# Substitutions in a nanobody designed against an SRPBCC family protein

The target is an SRPBCC family protein from Nitrososphaerota, or possibly one domain of it: MSKTVLSHNKNGSFSGMVSQSITINVSVSTLWKEVGNFGGLSDWVLDVKKTEFLSKIKNDVGAARKIMFSDGSTVIEYAVGWKEKEYLSYIATSGLPLDGYHATLSITPKGKSCNLGWSSFLISQDSDKKKFEEFLTFMESFYSKSLETLKENLEKAT

The starting binder is a nanobody (VHH) of 118 residues: EVQLVESGGGLVQPGGSLRLSCAASDYIFSRHIMGWYRQAPGKGREFVAAINLDGITKYADSVKGRFTISRDNSKNTVYLQMNSLRAEDTAVYYCAALGTLFHLDDYWGQGTQVTVSS

Structure prediction before any mutation:
């Protein structure tokens, strides 16, 4: 399942998940140079114009980034989990139409290649299930398009 | 359901000026690209101007240099200053709140008539 509504909460909100993955024909170290660069989103994440750090910490738990998109929208995110060459996780605190967002980028070695997973847990702001499901579908596409760009970038350079 | 409220339309002579206003809720205004479209009788709705969340503007070629879009975030209001008006500017002008990457819905006002006539 690449997306699903997980629960209808007692306060009326919905919880859900989105998950996408891609196989990239590069080493773990090569992939981590891009994925583990918390400020490098404009290289591969869909419609990112630039990223600014809001913290002195950069590539570790506690790093804070302001992501600016081409349409002028912004999202603020904090790294909350960090294991070099394995995974990072982050939360969004501003900019998404959600009451909660926690996401993980994870690397699994596959011989000479890697599998990169991008998954999230989401909490809706209101009780509109259809609107929430539409947002999950959008995030599914947002992840897959961004992952395809990263794959193209890295495989072309090798 | 949140609405966009246009005002400032009217009758004006060629070469005159009008300022259109569009008030929106805080939710819509802070999350959407604000813009103006227009529709002349018997024609399709056409893009006039837009201003994104960063304040970056875009204009249709037919209005460049004559029209200026601006936003006042403290009043949740977008404006269209229309100078050097011509007969071909006669149309119903619609305020639009266009979806951004993470706020996907579009919203439209009811429209305000602008008539440029001697």
């Amino acid at each position: 399942m690449s997306k699903t509504v997980l629960s209808h909460n007692k306060n009326g909100s919905f919880s859900g998940m989105v998950s996408q993955s891609i196989t990239i024909n590069v080493s773990v170290s090569t992939l981590w140079k891009e994925v583990g660069n918390f400020g490098g989103l404009s290289d591969w994440v869909l419609d990112v114009k630039k990223t600014e750090f809001l913290s002195k910490i950069k590539n570790d738990v506690g790093a804070a980034r302001k992501i600016m998109f081409s349409d002028g929208s912004t999202v603020i995110e904090y790294a909350v989990g960090w294991k070099e060459k394995e995974y990072l996780s982050y939360i969004a605190t501003s900019g998404l139409p959600l009451d909660g967002y926690h996401a993980t980028l994870s690397i699994t070695p596959k011989g000479k290649s890697c599998n990169l997973g991008w998954s999230s847990f989401l909490i809706s702001q209101d009780s509109d299930k259809k609107k929430f499901e539409e947002f999950l579908t959008f995030m599914e596409s947002f992840y897959s398009k961004s992952l395809e760009t990263l794959k193209e970038n890295l495989e072309k350079a090798t | 359901e949140v609405q966009l409220v246009e005002s400032g339309g009217g009758l004006v002579q060629p070469g005159g000026s009008l300022r259109l206003s569009c008030a929106a809720s805080d939710y819509i205004f802070s999350r959407h690209i604000m813009g103006w479209y227009r529709q002349a009788p018997g024609k399709g709705r056409e893009f006039v101007a837009a201003i994104n969340l960063d304040g970056i503007t875009k204009y249709a070629d037919s209005v460049k240099g004559r029209f200026t879009i601006s936003r006042d975030n403290s009043k949740n209001t977008v404006y269209l200053q229309m100078n050097s008006l011509r007969a071909e500017d006669t149309a119903v002008y619609y305020c639009a709140a266009l979806g951004t990457l993470f706020h996907l819905d579009d919203y439209w006002g009811q429209g305000t008539q602008v008539t440029v006539s001697s």

Numbering runs sequentially along each chain and follows no antibody scheme. Nothing here is measured at the bench; all structures and binding effects are computed predictions.

The site has a hydrophobic patch, where target F135, F138, M139 and F142 on a helix join F69 and V75 on strands and L96 and P97 on a loop. The binder's CDR3 covers this patch, while CDR2 rests on the neighbouring target turn at D71, G72 and S73. Each candidate is made from the best design so far, called the parent, and compared with it.

## Candidate 1: I to L at position 33

Binder I33, in CDR1, only grazes target D71. With leucine here, predicted affinity falls relative to the parent. The complex has no reliable pose, so contacts cannot explain the decline, and the parent stays.

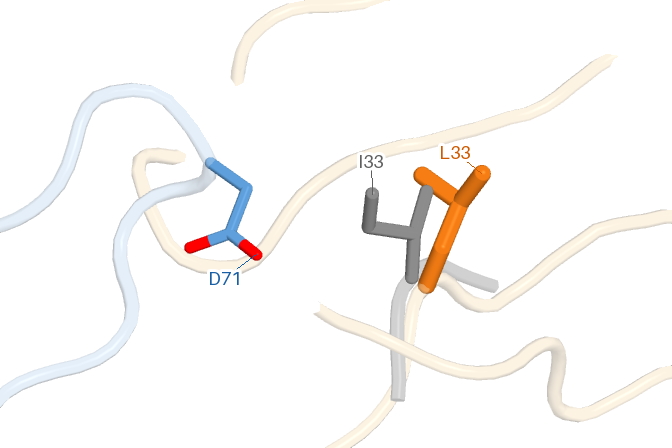
Binder I to L at position 33 beside target D71, with the old side chain gray, the new one orange and target residues blue. In every panel, a dashed line is a polar contact in that particular model; the text follows the consensus of the predictions, so the two can differ.

## Candidate 2: Y to E at position 27, N to D at 52, L to N at 101

Binder Y27 makes no lasting target contact, and N52 rests on target D71. Binder L101 lies against target F69 and F138 and forms a backbone hydrogen bond to D71.

With these substitutions, the binder is expected to bind far worse and cannot be placed with confidence. An acid beside D71 and an amide among aromatic rings are both plausible liabilities, though their effects cannot be separated. None is kept.

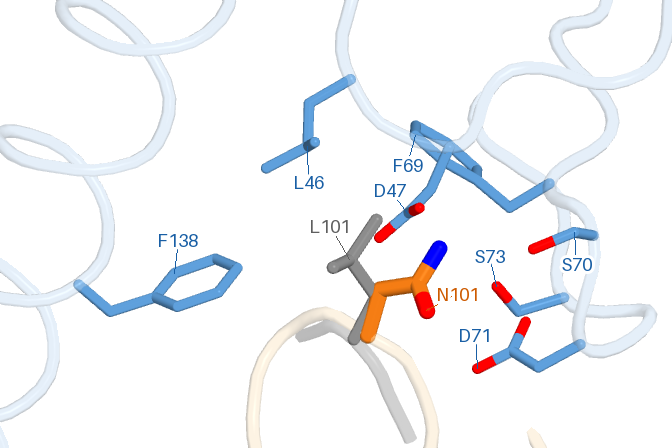
Binder L to N at position 101, with target F69, D71 and F138.

## Candidate 3: L to I at position 101

This substitution moves the branch point of the CDR3 side chain that meets target F69 and F138. The change is predicted to help, and the candidate becomes the parent.

I101 keeps those contacts and the backbone hydrogen bond to target D71, and also reaches target D47 and F142. Binder L53 gains a backbone-to-backbone hydrogen bond with D71. Isoleucine probably fits this aromatic corner more fully while remaining hydrophobic.

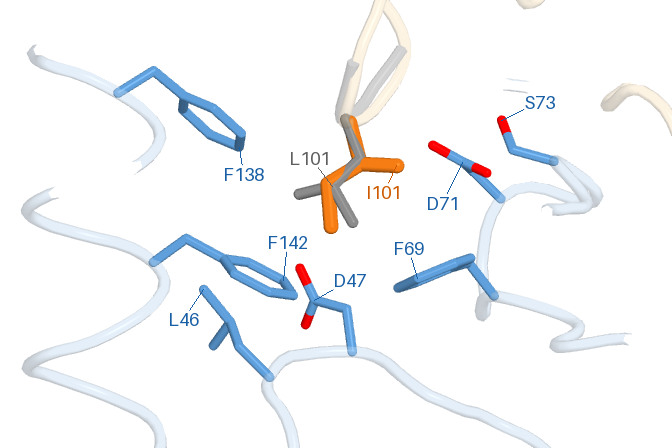
Binder L to I at position 101, with target D47, F69, D71, F138 and F142.

## Candidate 4: T to R at position 100, F to L at 102, L to A at 104

Binder T100 touches target D71, and L104 touches F138. Between them, binder F102 nestles among target F69, V75, L96, F135, F138, M139 and F142.

The prediction is a steep decline from the parent, with no dependable pose. Shrinking two hydrophobic side chains may leave the patch underfilled, although the bulky arginine could also contribute. The candidate is dropped.

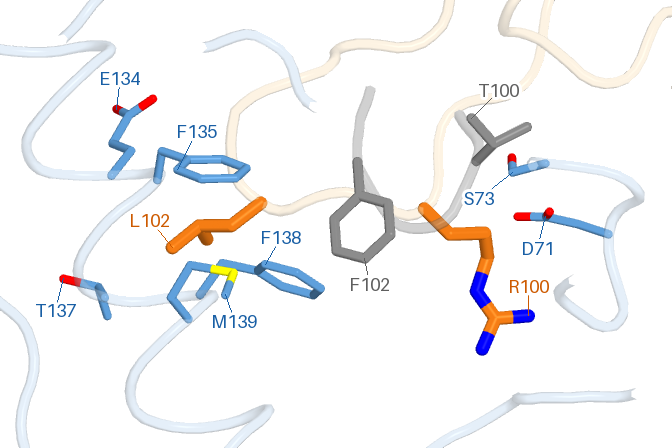
Binder F to L at position 102 and T to R at 100, laid onto the parent's pose, with target D71, F135, F138 and M139.

## Candidate 5: I to R at position 56

Binder I56, in CDR2, brushes target K49. Predicted affinity falls sharply for the arginine variant, and its position on the target is uncertain. Repulsion from the lysine is possible, but no modelled contact confirms it. The parent is unchanged.

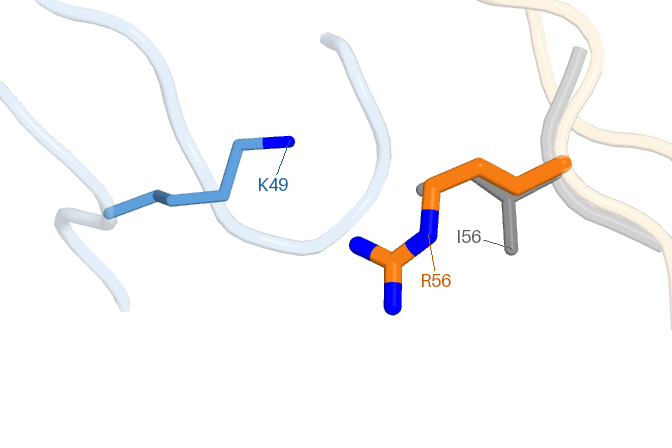
Binder I to R at position 56, laid onto the parent's pose, with target K49.

## Candidate 6: F to I at position 102, H to M at 103, L to S at 104

Binder F102 fills the centre of the patch, H103 leans on target P97, and L104 meets target F138. With all three replaced, the binder is expected to bind much worse.

No trustworthy pose emerges, and the candidate is discarded. Losing the central ring and a neighbouring leucine probably costs nonpolar contact, but no single substitution can be blamed.

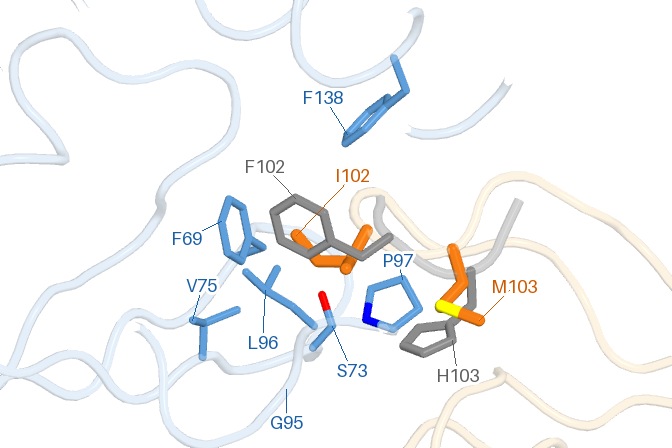
Binder F to I at position 102 and H to M at 103, with target F69, V75, L96, P97 and F138.

## Candidate 7: H to Y at position 103

Binder H103 contacts only target P97. Tyrosine is predicted to help, and this candidate becomes the parent, carrying I101 and Y103.

The new ring lies along target G95, L96 and P97, and the residue forms a hydrogen bond to the backbone of L96. Tyrosine likely suits this loop because it offers both a broad flat face and a hydroxyl that can reach exposed backbone.

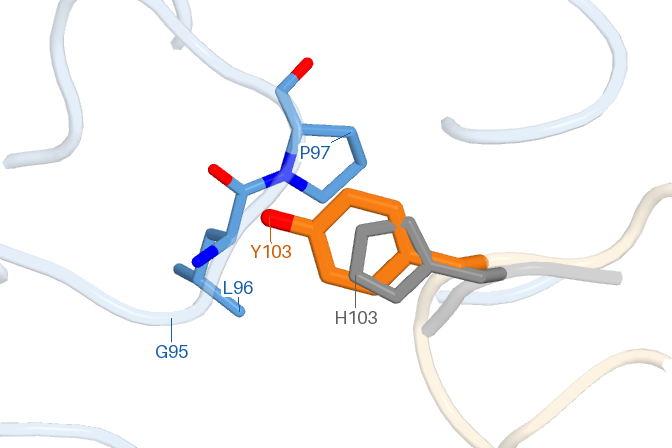
Binder H to Y at position 103, with target G95, L96 and P97.

## Candidate 8: I to R at position 56

In the present parent, binder I56 has no persistent target contact. Arginine gives a large predicted decline and is not kept.

R56 just skims target K49 and S70. Binder D54 loses a salt bridge with K49, Y103 loses contact with target G95, and binder D105 comes close to the like-charged target E134. These scattered changes suggest that the binder shifts without gaining a firm interaction in return.

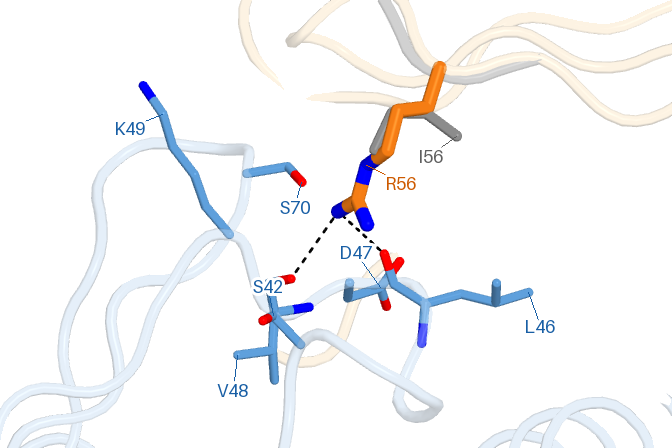
Binder I to R at position 56, with the parent laid onto the new pose, near target D47, K49 and S70.

## Candidate 9: I to L at position 33

Binder I33 still sits at the fringe of target D71. Predicted affinity falls with leucine, so isoleucine remains.

L33 makes the same faint contact, which leaves the result unexplained. Isoleucine may support the binder's own loops better, but that is conjecture.

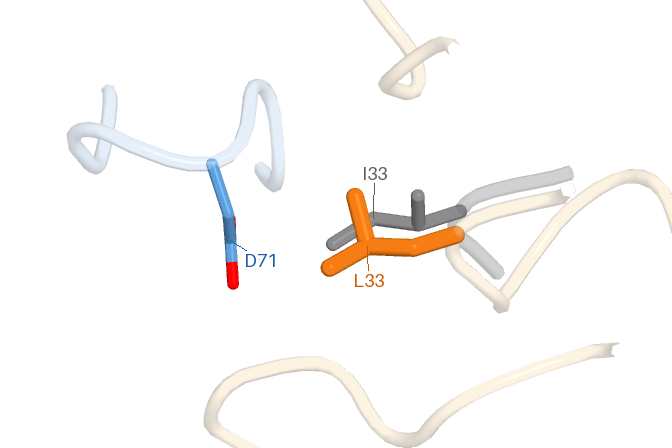
Binder I to L at position 33, beside target D71.

## Candidate 10: I to T at position 101, F to Y at 102, Y to P at 103

Binder I101 and F102 cover the target's aromatic cluster, and Y103 holds the loop from G95 to P97. With these substitutions, the binder is expected to bind far worse.

Its pose is unresolved, and the parent stands. Two hydroxyls would enter hydrophobic surroundings, while proline removes an aromatic ring and constrains the backbone. Any of these could be responsible.

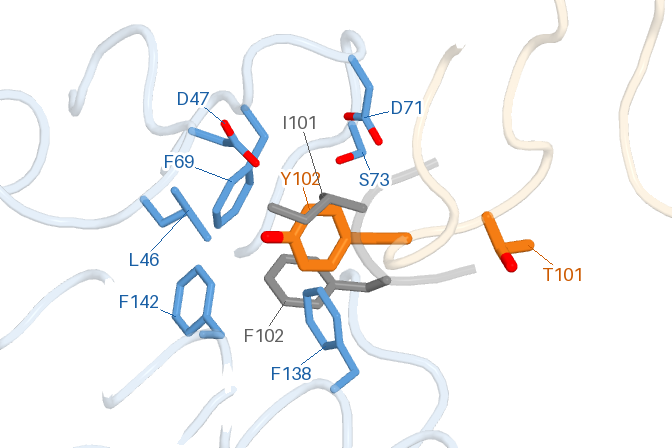
Binder F to Y at position 102 and I to T at 101, with target F69, D71, F138 and F142.

## Candidate 11: L to F at position 53

Binder L53 rests on target G72 and S73, and its backbone pairs with that of D71. Phenylalanine is predicted to hurt badly and is rejected.

The variant has no convincing pose. A larger, rigid ring may prevent CDR2 from approaching the turn closely, though there are no contacts to verify this.

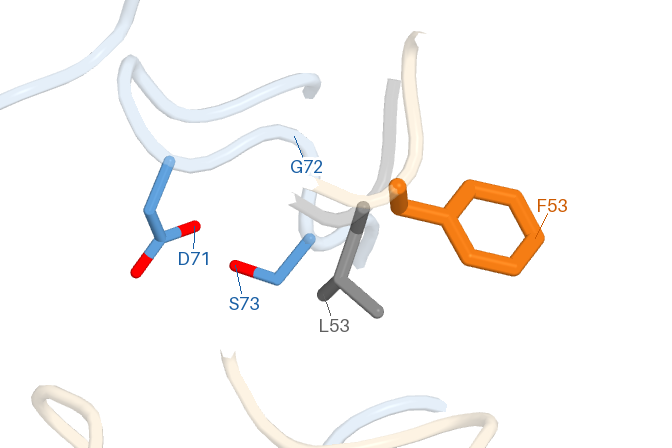
Binder L to F at position 53, laid onto the parent's pose, with target D71, G72 and S73.

## Candidate 12: N to L at position 52, I to R at 56, G to K at 99

Binder N52 lies against target D71, while I56 and G99 make no consistent target contact. The prediction is an improvement over the parent, and all three substitutions are carried forward.

L52 keeps the contact with D71. R56 forms a hydrogen bond to the backbone of target S70, despite lying near the positive K49. K99 stays clear of the target, and binder L104 adds a contact with target F135.

Arginine alone at position 56 fares poorly in both earlier parents, so its effect appears to depend on context. Its companions may reposition the loops so that it can bond to S70, but no individual substitution can be credited.

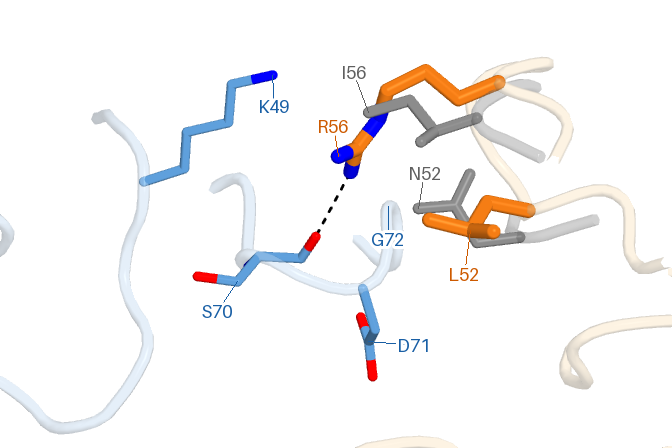
Binder N to L at position 52 and I to R at 56, with target K49, S70, D71 and G72.

## Candidate 13: I to D at position 101

Binder I101 touches target D47, F69, F138 and F142, with a backbone hydrogen bond to D71. Predicted affinity falls steeply with aspartate, and isoleucine is retained.

No reliable pose is found. A carboxylate here would probably be buried against aromatic rings and repelled by target D47 and D71. The earlier asparagine and threonine variants are consistent with a need for hydrophobicity, although both carry other substitutions.

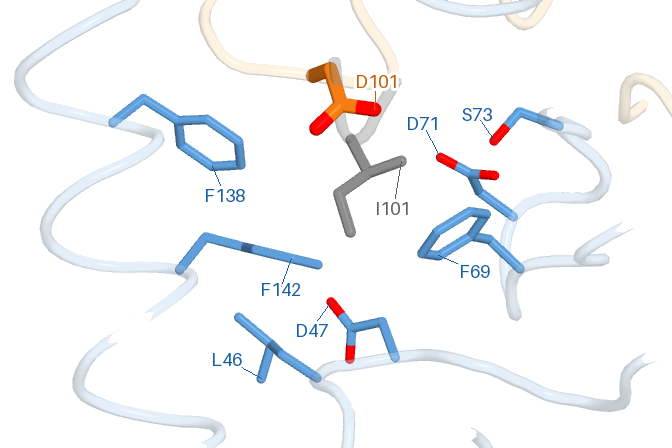
Binder I to D at position 101, laid onto the parent's pose, with target D47, F69, D71, F138 and F142.

## Candidate 14: L to V at position 104

Binder L104 lies against F135 and F138 on the target helix. With valine in its place, the binder is expected to bind much worse, so leucine stays.

V104 makes no sustained contact. Although hydrophobic, it is probably too short to reach the rings.

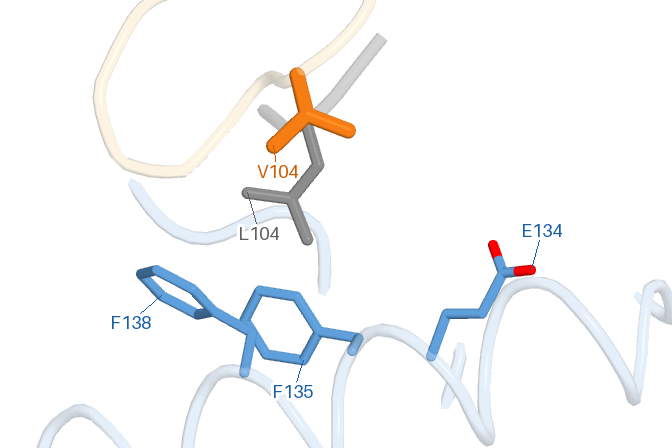
Binder L to V at position 104, with target E134, F135 and F138.

## Candidate 15: L to E at position 104

Here an acid replaces the leucine that contacts target F135 and F138. The change is predicted to hurt, though less than valine, and is not kept.

E104 only grazes F138. Binder F102 loses target M139 and F142, while Y103 loses its packing against target L96 but gains a hydrogen bond to the backbone of G95. Glutamate has length but a charged tip, so the two variants together suggest that this position needs both reach and hydrophobicity.

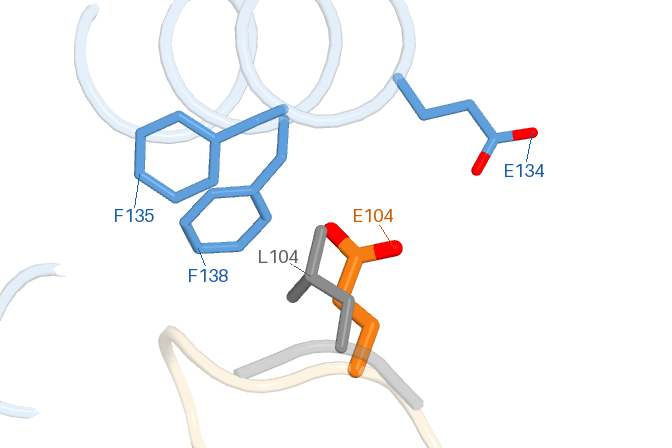
Binder L to E at position 104, with target E134, F135 and F138.

## Candidate 16: I to L at position 33, Y to V at 103, D to S at 105

Binder I33 lightly touches target D71, Y103 lies along G95 to P97, and D105 forms a salt bridge with target K131. The prediction is a large decline, and the parent remains.

None of the new residues holds a contact, although binder L104 picks up target E134. Losing the loop contacts and the salt bridge probably matters, but L33 is unfavourable by itself in earlier candidates, so the cost cannot be apportioned.

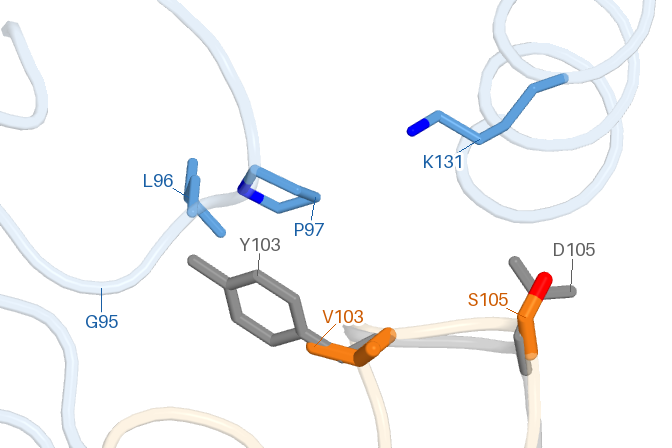
Binder Y to V at position 103 and D to S at 105, with target G95, L96, P97 and K131.

## Candidate 17: T to N at position 100

Binder T100 sits against target D71. Predicted affinity falls sharply with asparagine, and threonine is kept.

N100 makes only glancing contact with D71. Threonine's compact, branched shape may fit better or steady CDR3, but the small contact change does not fully explain so large an effect.

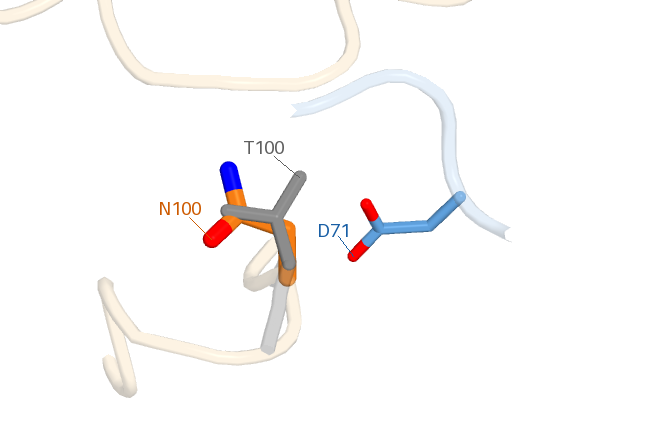
Binder T to N at position 100, beside target D71.

## The final design

The best design is candidate 12: EVQLVESGGGLVQPGGSLRLSCAASDYIFSRHIMGWYRQAPGKGREFVAAILLDGRTKYADSVKGRFTISRDNSKNTVYLQMNSLRAEDTAVYYCAALKTIFYLDDYWGQGTQVTVSS

It differs from the start by L52, R56, K99, I101 and Y103. It is predicted to bind far better than the starting nanobody, and its interface is modelled with confidence.

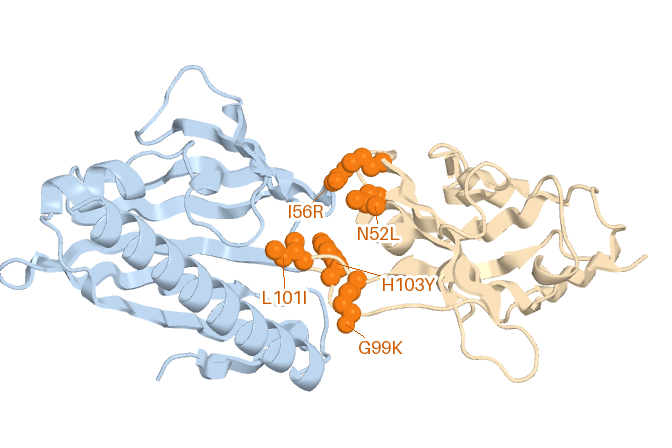
The whole final complex, with the target pale blue, the binder pale orange and side chains that differ from the start as orange spheres.

## What the target wants from a binder

The predictions favour a hydrophobic CDR3 of well-matched shape. Binder position 101 prefers isoleucine against target F69, F138 and F142, with its backbone bonded to D71. F102 occupies the centre of the patch, and every candidate replacing it fares far worse, though none tests it alone. Position 103 favours tyrosine along the target loop from G95 to P97, and position 104 favours leucine's nonpolar reach to F135 and F138.

At the rim, the predictions favour keeping binder T100 against target D71, L53 over G72 and S73, and I33 in CDR1. Binder D105 pairs with target K131, although its contribution is not isolated. L52, R56 and K99 are supported only as a set.

The changes to avoid, by these predictions, are acids at binder positions 101 and 104, shorter side chains over the patch, phenylalanine at 53, asparagine at 100, leucine at 33, and arginine at 56 on its own.